# A minibinder for a putative TetR family regulator

Our target is a putative TetR family transcriptional regulator from Bacillota.

Target sequence: MGVSERKQKEKEIRRNDIIEAAERVFFTKGYATSTMDDVAKEAEFSKRTVYVYFKSKEQLYFEIMIRGWKLLNTMLEEELNTLLGGNSLQRLRQIGTTLLTFSQLQPNYFEAIVEYETSERDFEKGITDQSREECYAEGEKIFRFLMTTLQQGVEEGSIRKDLDLLNTALILWSSTIGVFNVAKKKANYIKHYHHRNSEELIPEAFELLLTSIKN

Starting binder: MPDLFRELAKEQKKLLYRVAFAEAFRNNADDETLRRIYRSARAVVERQPDIDRMTDEEVARLAADIIERA

In silico complex, binder last:
């Protein structure tokens, strides 16, 4: 390994160390209250050094979400490949089951994605940032899984043909995110007033949503 | 609830996945490598019913083996 190759590997290690520090800071302190100085202190680098690698707190948040999306996409691709001969309702159930499993394996990455999806932060045309662009590209892969599966369902007759499939995919995603968010944040309310464990709502929501679209 | 959900309620099984994926990111693993790591971790969880009795260090060694083979 030459000097130039060793220097490049050390730079990548430092870059990943900063992302991991940002994960710890954002996941314990909260994104809104965290600062680049907090990240620098956690990573044991100067604030100047951190800025060599990342221009902003937002860029680091996108890098964290990219990791979350890559893991979720990896799990979905692998689990759906075992169902290539399965009908579309089986495959939609698998998408829901895999999302639930991901939320348990990687609760912090899942929460980062949910917080972004439910915040005031949104896509803005004309903003150029590589981390932001990659994050949206990874997130769009989930939408393609949904669209492909819904289209299969209409073709095979298992899903109602009177649906706008683009709107249906958006509604399935937003409804699912909403139930996850409420089940997490209002667990005490649901237990106290309704005598239910809120986490049990998630699989029931999947079945209710599937019932609404099946033929 | 699906059996996978109850399977992953165990903390040491979750730890295996978390350690393996953290190391994969540290190594800048590509999408295909991430898939191989996921398959291997899932196989270990399925064939190692006593993983819940392992220490964090023993689980970390299993994760290292998964990464080495990926």
């Amino acid at each position: 390994m030459g000097v130039s190759e060793r220097k490049q590997k050390e730079k990548e290690i430092r870059r990943n160390d900063i992302i991991e520090a940002a994960e710890r800071v954002f996941f314990t302190k909260g994104y809104a209250t965290s600062t680049m100085d907090d990240v620098a202190k956690e990573a044991e680098f100067s604030k100047r050094t951190v800025y060599v690698y990342f221009k902003s707190k937002e860029q680091l948040y996108f890098e964290i979400m990219i990791r979350g999306w890559k893991l979720l996409n990896t799990m979905l691709e692998e689990e759906l490949n075992t169902l290539l001969g399965g009908n579309s309702l089986q495959r939609l159930r698998q998408i829901g089951t895999t999302l639930l499993t991901f939320s348990q394996l990687q609760p912090n990455y899942f929460e980062a994605i949910v917080e972004y999806e439910t915040s005031e932060r949104d896509f803005e045309k004309g903003i150029t940032d590589q981390s932001r662009e990659e994050c949206y590209a990874e997130g769009e892969k989930i939408f393609r899984f949904l669209m492909t599966t819904l289209q299969q369902g209409v073709e095979e007759g298992s899903i109602r043909k009177d649906l706008d499939l683009l709107n249906t995919a958006l509604i399935l995603w937003s409804s699912t995110i909403g139930v996850f968010n409420v089940a997490k944040k209002k667990a005490n309310y649901i237990k106290h007033y309704h005598h239910r464990n809120s986490e049990e709502l998630i699989p029931e929501a999947f079945e209710l949503l599937l019932t609404s679209i099946k033929n | 609830m699906p059996d996978l959900f109850r399977e992953l309620a165990k903390e040491q099984k979750k730890l295996l996945y978390r350690v393996a994926f953290a190391e994969a990111f540290r190594n800048n693993a590509d999408d295909e490598t991430l898939r191989r790591i996921y398959r291997s971790a899932r196989a270990v969880v399925e064939r190692q019913p006593d993983i819940d009795r392992m220490t964090d260090e023993e689980v970390a060694r299993l994760a290292a083996d998964i990464i080495e083979r990926a």

Every structure and every effect on binding here comes from computation, and none has been measured.

## The hydrophobic middle and its acidic border

We begin with F5L/Y17I/F25L, which is a better predicted binder than the starting design. Each replacement trades an aromatic ring for a smaller aliphatic side chain. On binder helix 1, L5 keeps the contact with target L100 and adds T101. On helix 2, I17 still meets target L105, and L25 still rests against target R67 and L71. Binder F21 also reaches target M75, and binder R18 settles against target L105. Perhaps the smaller side chains let the helices sit more snugly, though we cannot credit any one of them. This mutant becomes our baseline.

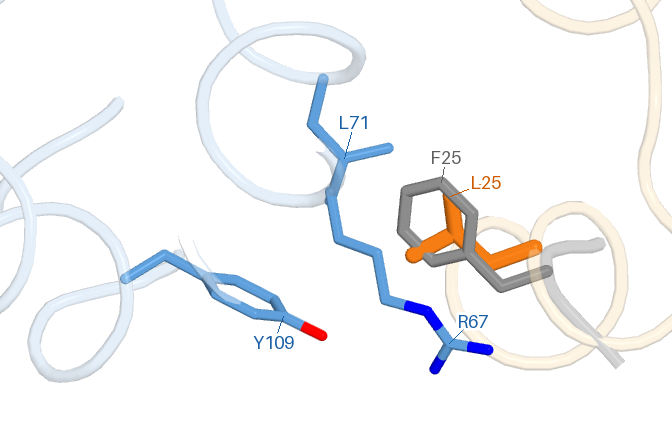
F25L is shown beside target R67, L71 and Y109, with the old side chain gray, the new one orange and the target residues blue. The close-ups each come from a single predicted structure, whose polar contacts are dashed; the description keeps to bonds found in a majority of the models.

Next, L25A/Y38F/R39A is far inferior to that baseline by the score. It cannot be placed reliably on the target, so we reason from what is removed. Alanine has little of L25's reach toward target R67 and L71. On binder helix 3, Y38 lies across target T74, M75 and E78 and hydrogen-bonds to E79, while binder R39 forms a salt bridge with target E78. Phenylalanine lacks the hydroxyl and alanine the charge, and any of these losses could matter.

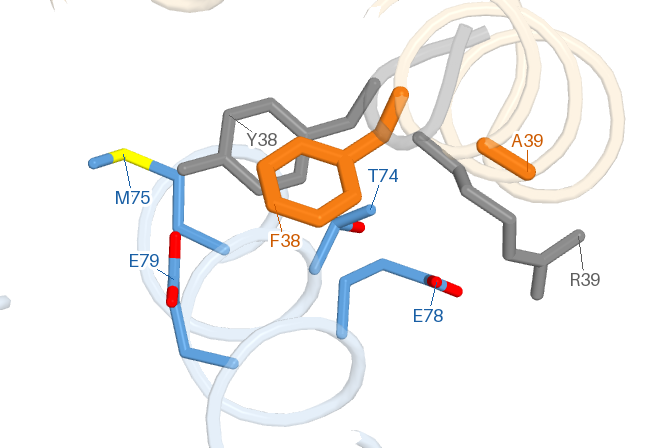
Y38F and R39A appear with target T74, M75, E78 and E79.

L25V/L34F is also a much poorer predicted binder, with an uncertain placement. In the baseline, binder L34 touches target T74, about a helical turn from the L71 that binder L25 covers. Both replacements stay hydrophobic, so shape may be the trouble: valine is shorter and less suited to a helix, and phenylalanine needs more room.

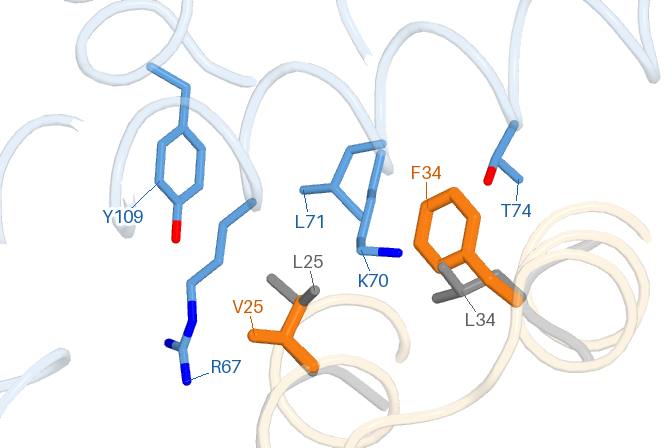
L25V and L34F are laid onto the baseline's pose near target R67, L71 and T74.

With I17L/L25A/Y38Q, we again get a mutant that is far inferior by the score. Its complex is too uncertain to read. I17L is a mild change opposite target L105, but alanine shortens binder position 25 once more, and glutamine gives up Y38's broad ring over target T74, M75 and E78. Lost nonpolar surface is a plausible cause.

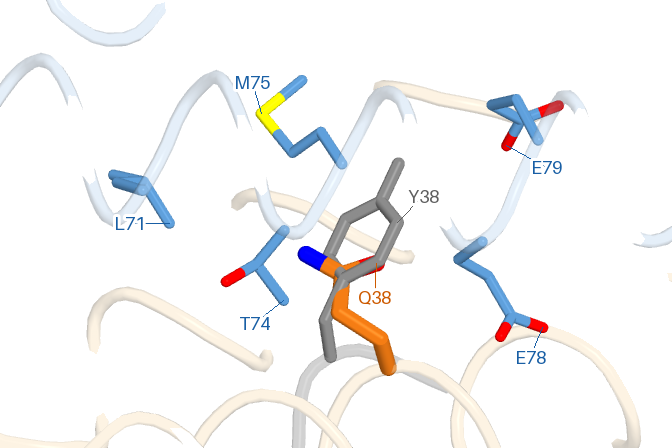
Y38Q is shown among target T74, M75, E78 and E79.

M1H/F21V/R42H makes a much poorer predicted binder, and no dependable arrangement emerges. Binder M1 has no lasting target contact in the baseline, which points suspicion at the other replacements. Valine probably cannot span target L71 and M75 as F21 does. Histidine, shorter than arginine and mostly neutral, is an unlikely substitute in R42's salt bridge with target E79.

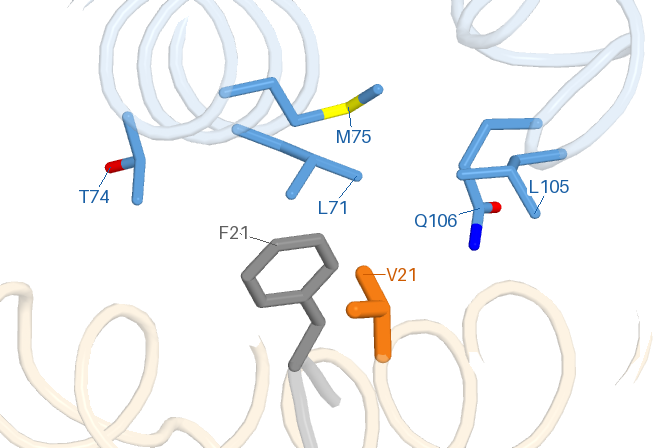
F21V appears with target L71, T74, M75 and L105.

## The loop and the charged flanks

By the score, L4Y/N28D/R42H is far inferior. Binder L4 touches target T101, whereas Y4 finds no steady partner. In the binder's loop, D28 keeps the hydrogen bond to target N16 but brings a negative charge near target E12. Binder H42 only grazes target E79, without the salt bridge, and binder L5 and R18 also shed contacts. Repulsion and lost attraction may both contribute.

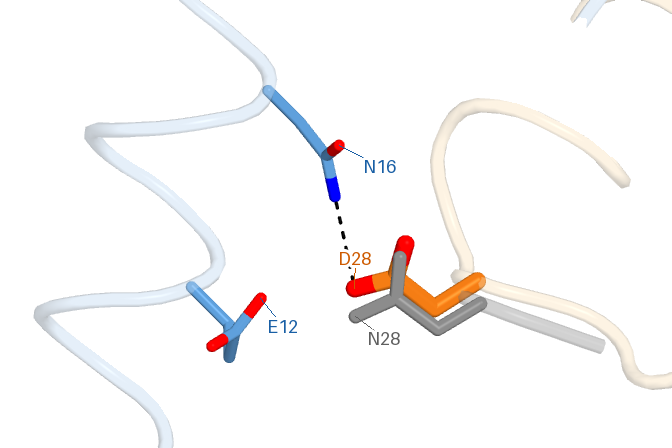
N28D is drawn beside target E12 and N16.

L34M/R35F/R42H, all on helix 3, is a much poorer predicted binder and has no trustworthy placement. Binder R35 normally lies along target T74 and E77 and pairs with the charges of E77 and E78. Replacing it together with R42 strips positive charge from the face opposite this acidic stretch, while methionine puts a more flexible chain by target T74. Every mutant carrying R42H so far fares badly, but none tests it alone.

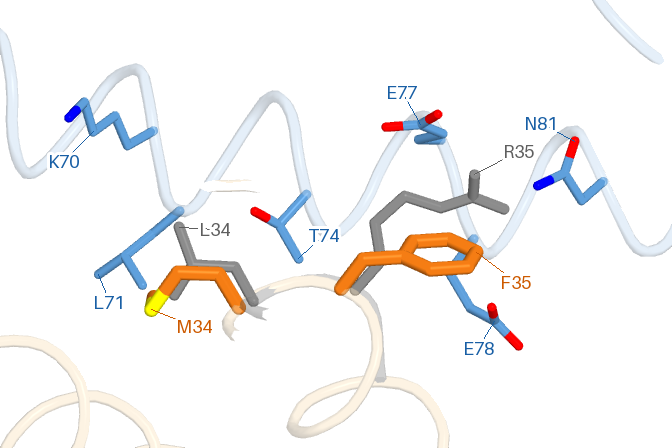
R35F and L34M are shown near target T74, E77 and E78.

Now take M1L/R18W/R26Y, which is far inferior by the score. Position 1 still has no steady contact. Binder W18 touches target L105 but loses arginine's hydrogen bonds to the backbone of Q104 and L105. Binder R26 has salt bridges to target D17 and E20 and a backbone hydrogen bond to N16; Y26 instead leans on target E20 and R67 and hydrogen-bonds to E23. The binder shifts, and its L5 and K14 lose their hold on the target. The new contacts apparently do not repay these losses.

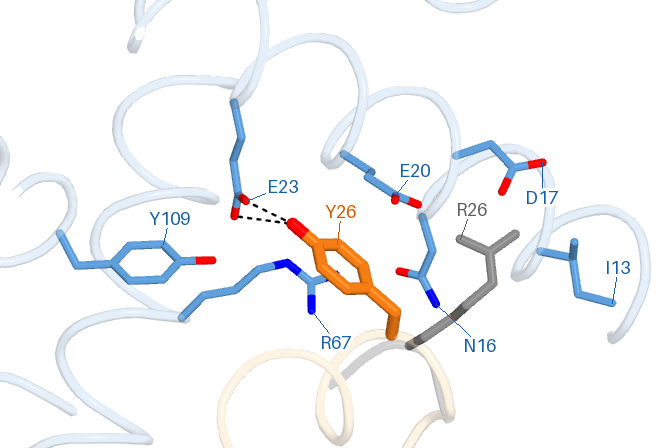
R26Y appears among target N16, D17, E20, E23 and R67.

## Around target L105 and E78

L5F/R18Q/R47T is about as good a predicted binder as the baseline, which we keep. Binder F5 retains target L100 and T101 and adds Q104. Binder Q18 loses the bond to the backbone of target Q104 but still bonds to and touches L105. Position 47 has no stable contact either way. Position 5 thus seems to accept either hydrophobic side chain, and position 18 may not need a charge.

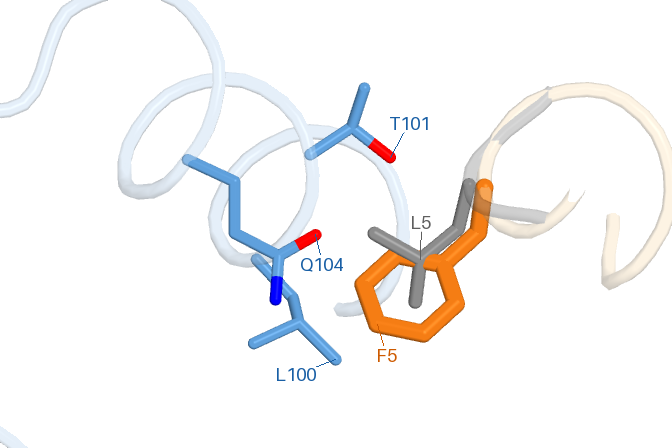
L5F is shown with target L100, T101 and Q104.

R35Q/R39S comes out roughly level by the score, so the baseline stands. The arginines' salt bridges disappear, but Q35 and S39 both hydrogen-bond to target E78, and Q35 still touches target E77. Neutral polar partners seem sufficient for these glutamates, perhaps because salt bridges near solvent bring little net gain.

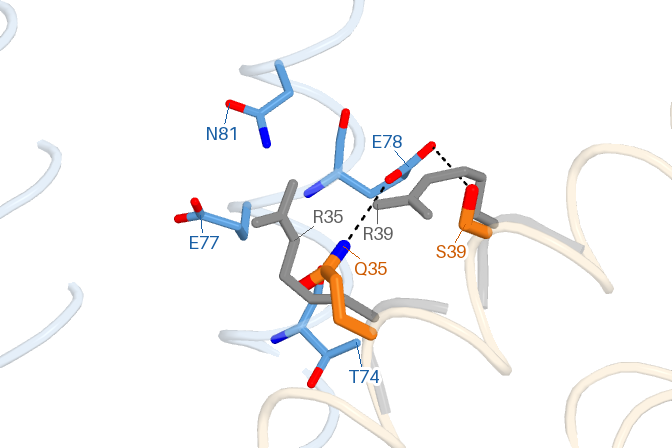
R35Q and R39S are drawn near target T74, E77, E78 and N81.

## Where helix 2 meets the loop

L25Y/N28Y is a much poorer predicted binder. Binder Y25 hydrogen-bonds to the backbone of target R67 and L71 but gives up leucine's nonpolar contact with L71. Binder Y28 keeps a bond to target N16 and spreads over E12 and I13. Meanwhile, binder F21 loses target M75, and binder L34 loses target T74. The bulky rings may be gaining their contacts at the expense of the hydrophobic middle.

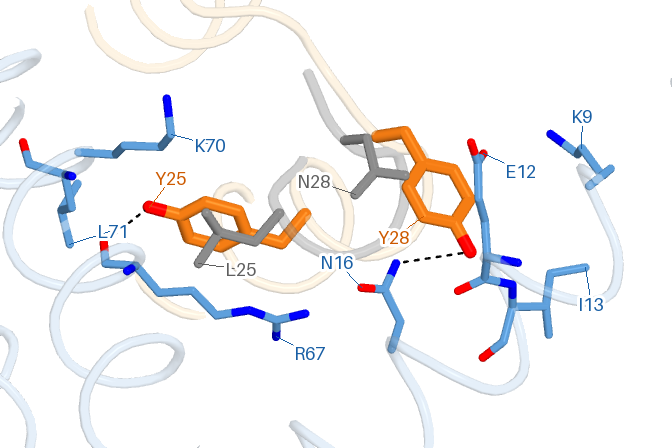
L25Y and N28Y appear with target E12, I13, N16, R67 and L71.

L25H/R26M/R35W is likewise far inferior by the score, and we cannot say where it sits. Histidine puts a polar ring where leucine meets target L71, methionine cannot form salt bridges with target D17 and E20, and tryptophan replaces charge with bulk beside target E77. We cannot separate their effects.

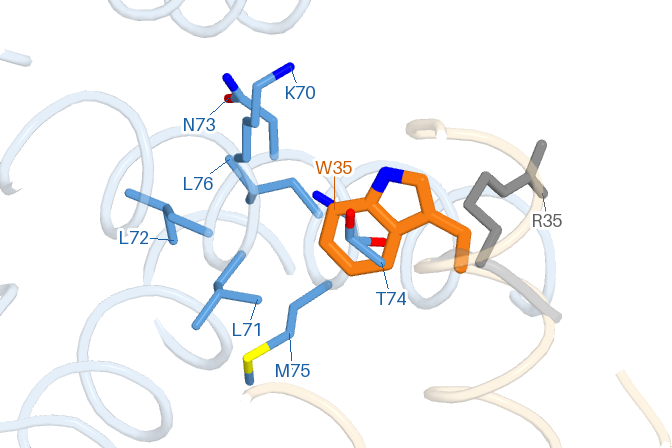
R35W is laid onto the baseline's pose near target K70, L71, T74 and M75.

R18Q/L25Q/N28G is a poorer predicted binder, though the drop is less severe. Binder Q18 keeps a bond to the backbone of target L105, while G28 loses the loop's hydrogen bond at that position and only brushes target E12 and N16. Binder Q25 makes hydrogen bonds to target N16 and R67 but leaves L71. As with Y25, binder F21 and L34 lose target M75 and T74 respectively, which suggests that a polar group at 25 unsettles its neighbours.

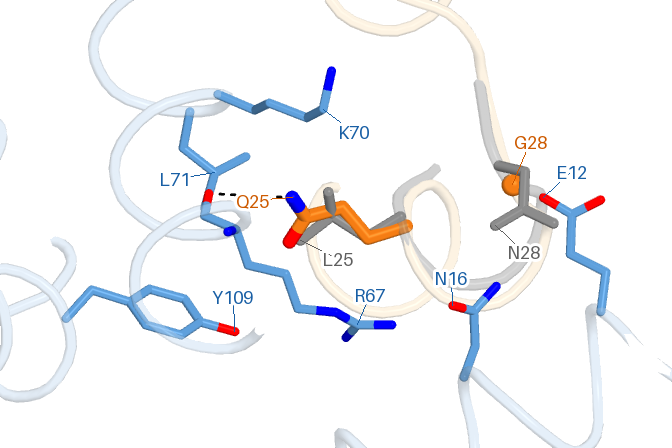
L25Q and N28G are shown with target E12, N16, R67 and L71.

For R18G/N28Q/R35L, predicted binding is about unchanged, and we keep the baseline. Glycine gives up R18's bonds to the target backbone, and Q28 touches target N16 without a hydrogen bond. Binder L35 loses the salt bridges but lies against target T74, E77 and E78, presumably along their carbon atoms. Helix 1 may compensate: binder L5 exchanges target L100 for E79 and T97, and binder A9 meets target Q104.

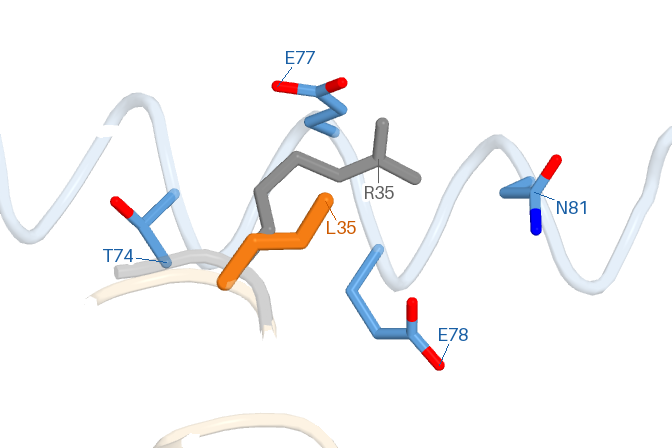
R35L appears beside target T74, E77, E78 and N81.

## The margins of helices 1 and 3

E7L/E32A is superior by the score and becomes the baseline. Neither position has a steady target contact before or after, so direct contacts do not explain the gain. Elsewhere, binder L4 picks up target E79 and T98, and binder L8 picks up target T101. Removing negative charge may ease the approach to an acidic surface, or the replacements may subtly reseat helix 1, but both ideas are conjecture.

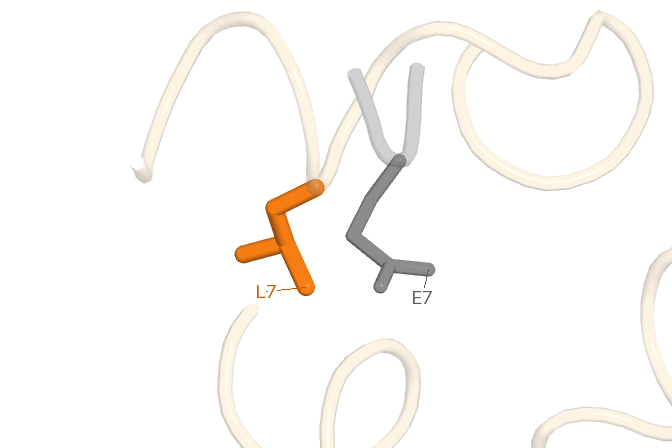
E7L is shown with no target residue close enough to be drawn.

## What this target asks of a binder

The best design overall carries F5L/E7L/Y17I/F25L/E32A. It is a better predicted binder than the start, and its interface is modelled with confidence.

Final binder: MPDLLRLLAKEQKKLLIRVAFAEALRNNADDATLRRIYRSARAVVERQPDIDRMTDEEVARLAADIIERA

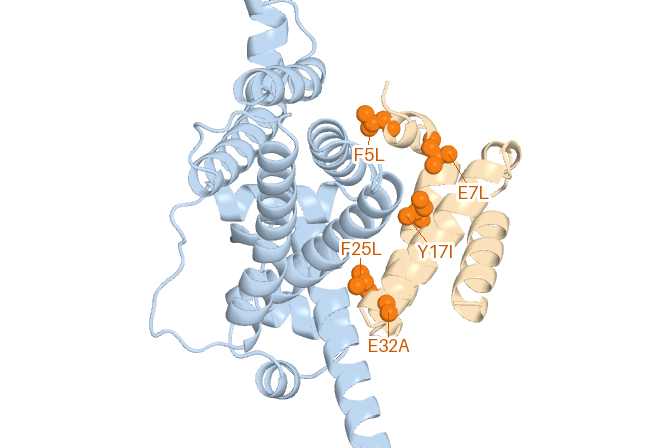
The whole final complex has the target in pale blue and the binder in pale orange, with side chains that differ from the start as orange spheres.

The predictions favor a hydrophobic middle, with binder F21, L25, L34 and Y38 covering target L71, T74 and M75. At 25 they favor leucine, although phenylalanine makes similar contacts. Alongside, nonpolar binder residues L4, L5, L8 and I17 cover the target from T98 to L105.

At the flanks, they favor keeping binder R26 opposite target E20, binder R42 and the Y38 hydroxyl opposite target E79, and a neutral amide at 28 beside target N16. Binder positions 18, 35 and 39 appear more forgiving, since each loses its arginine in a mutant that holds level. Uncharged residues at 7 and 32 are favored as a pair.

The predictions argue against small or polar side chains at binder position 25, an acid at 28, histidine at 42, and new aromatic rings at 18, 26, 28, 34 or 35. Because every mutant combines replacements, each of these preferences remains an inference.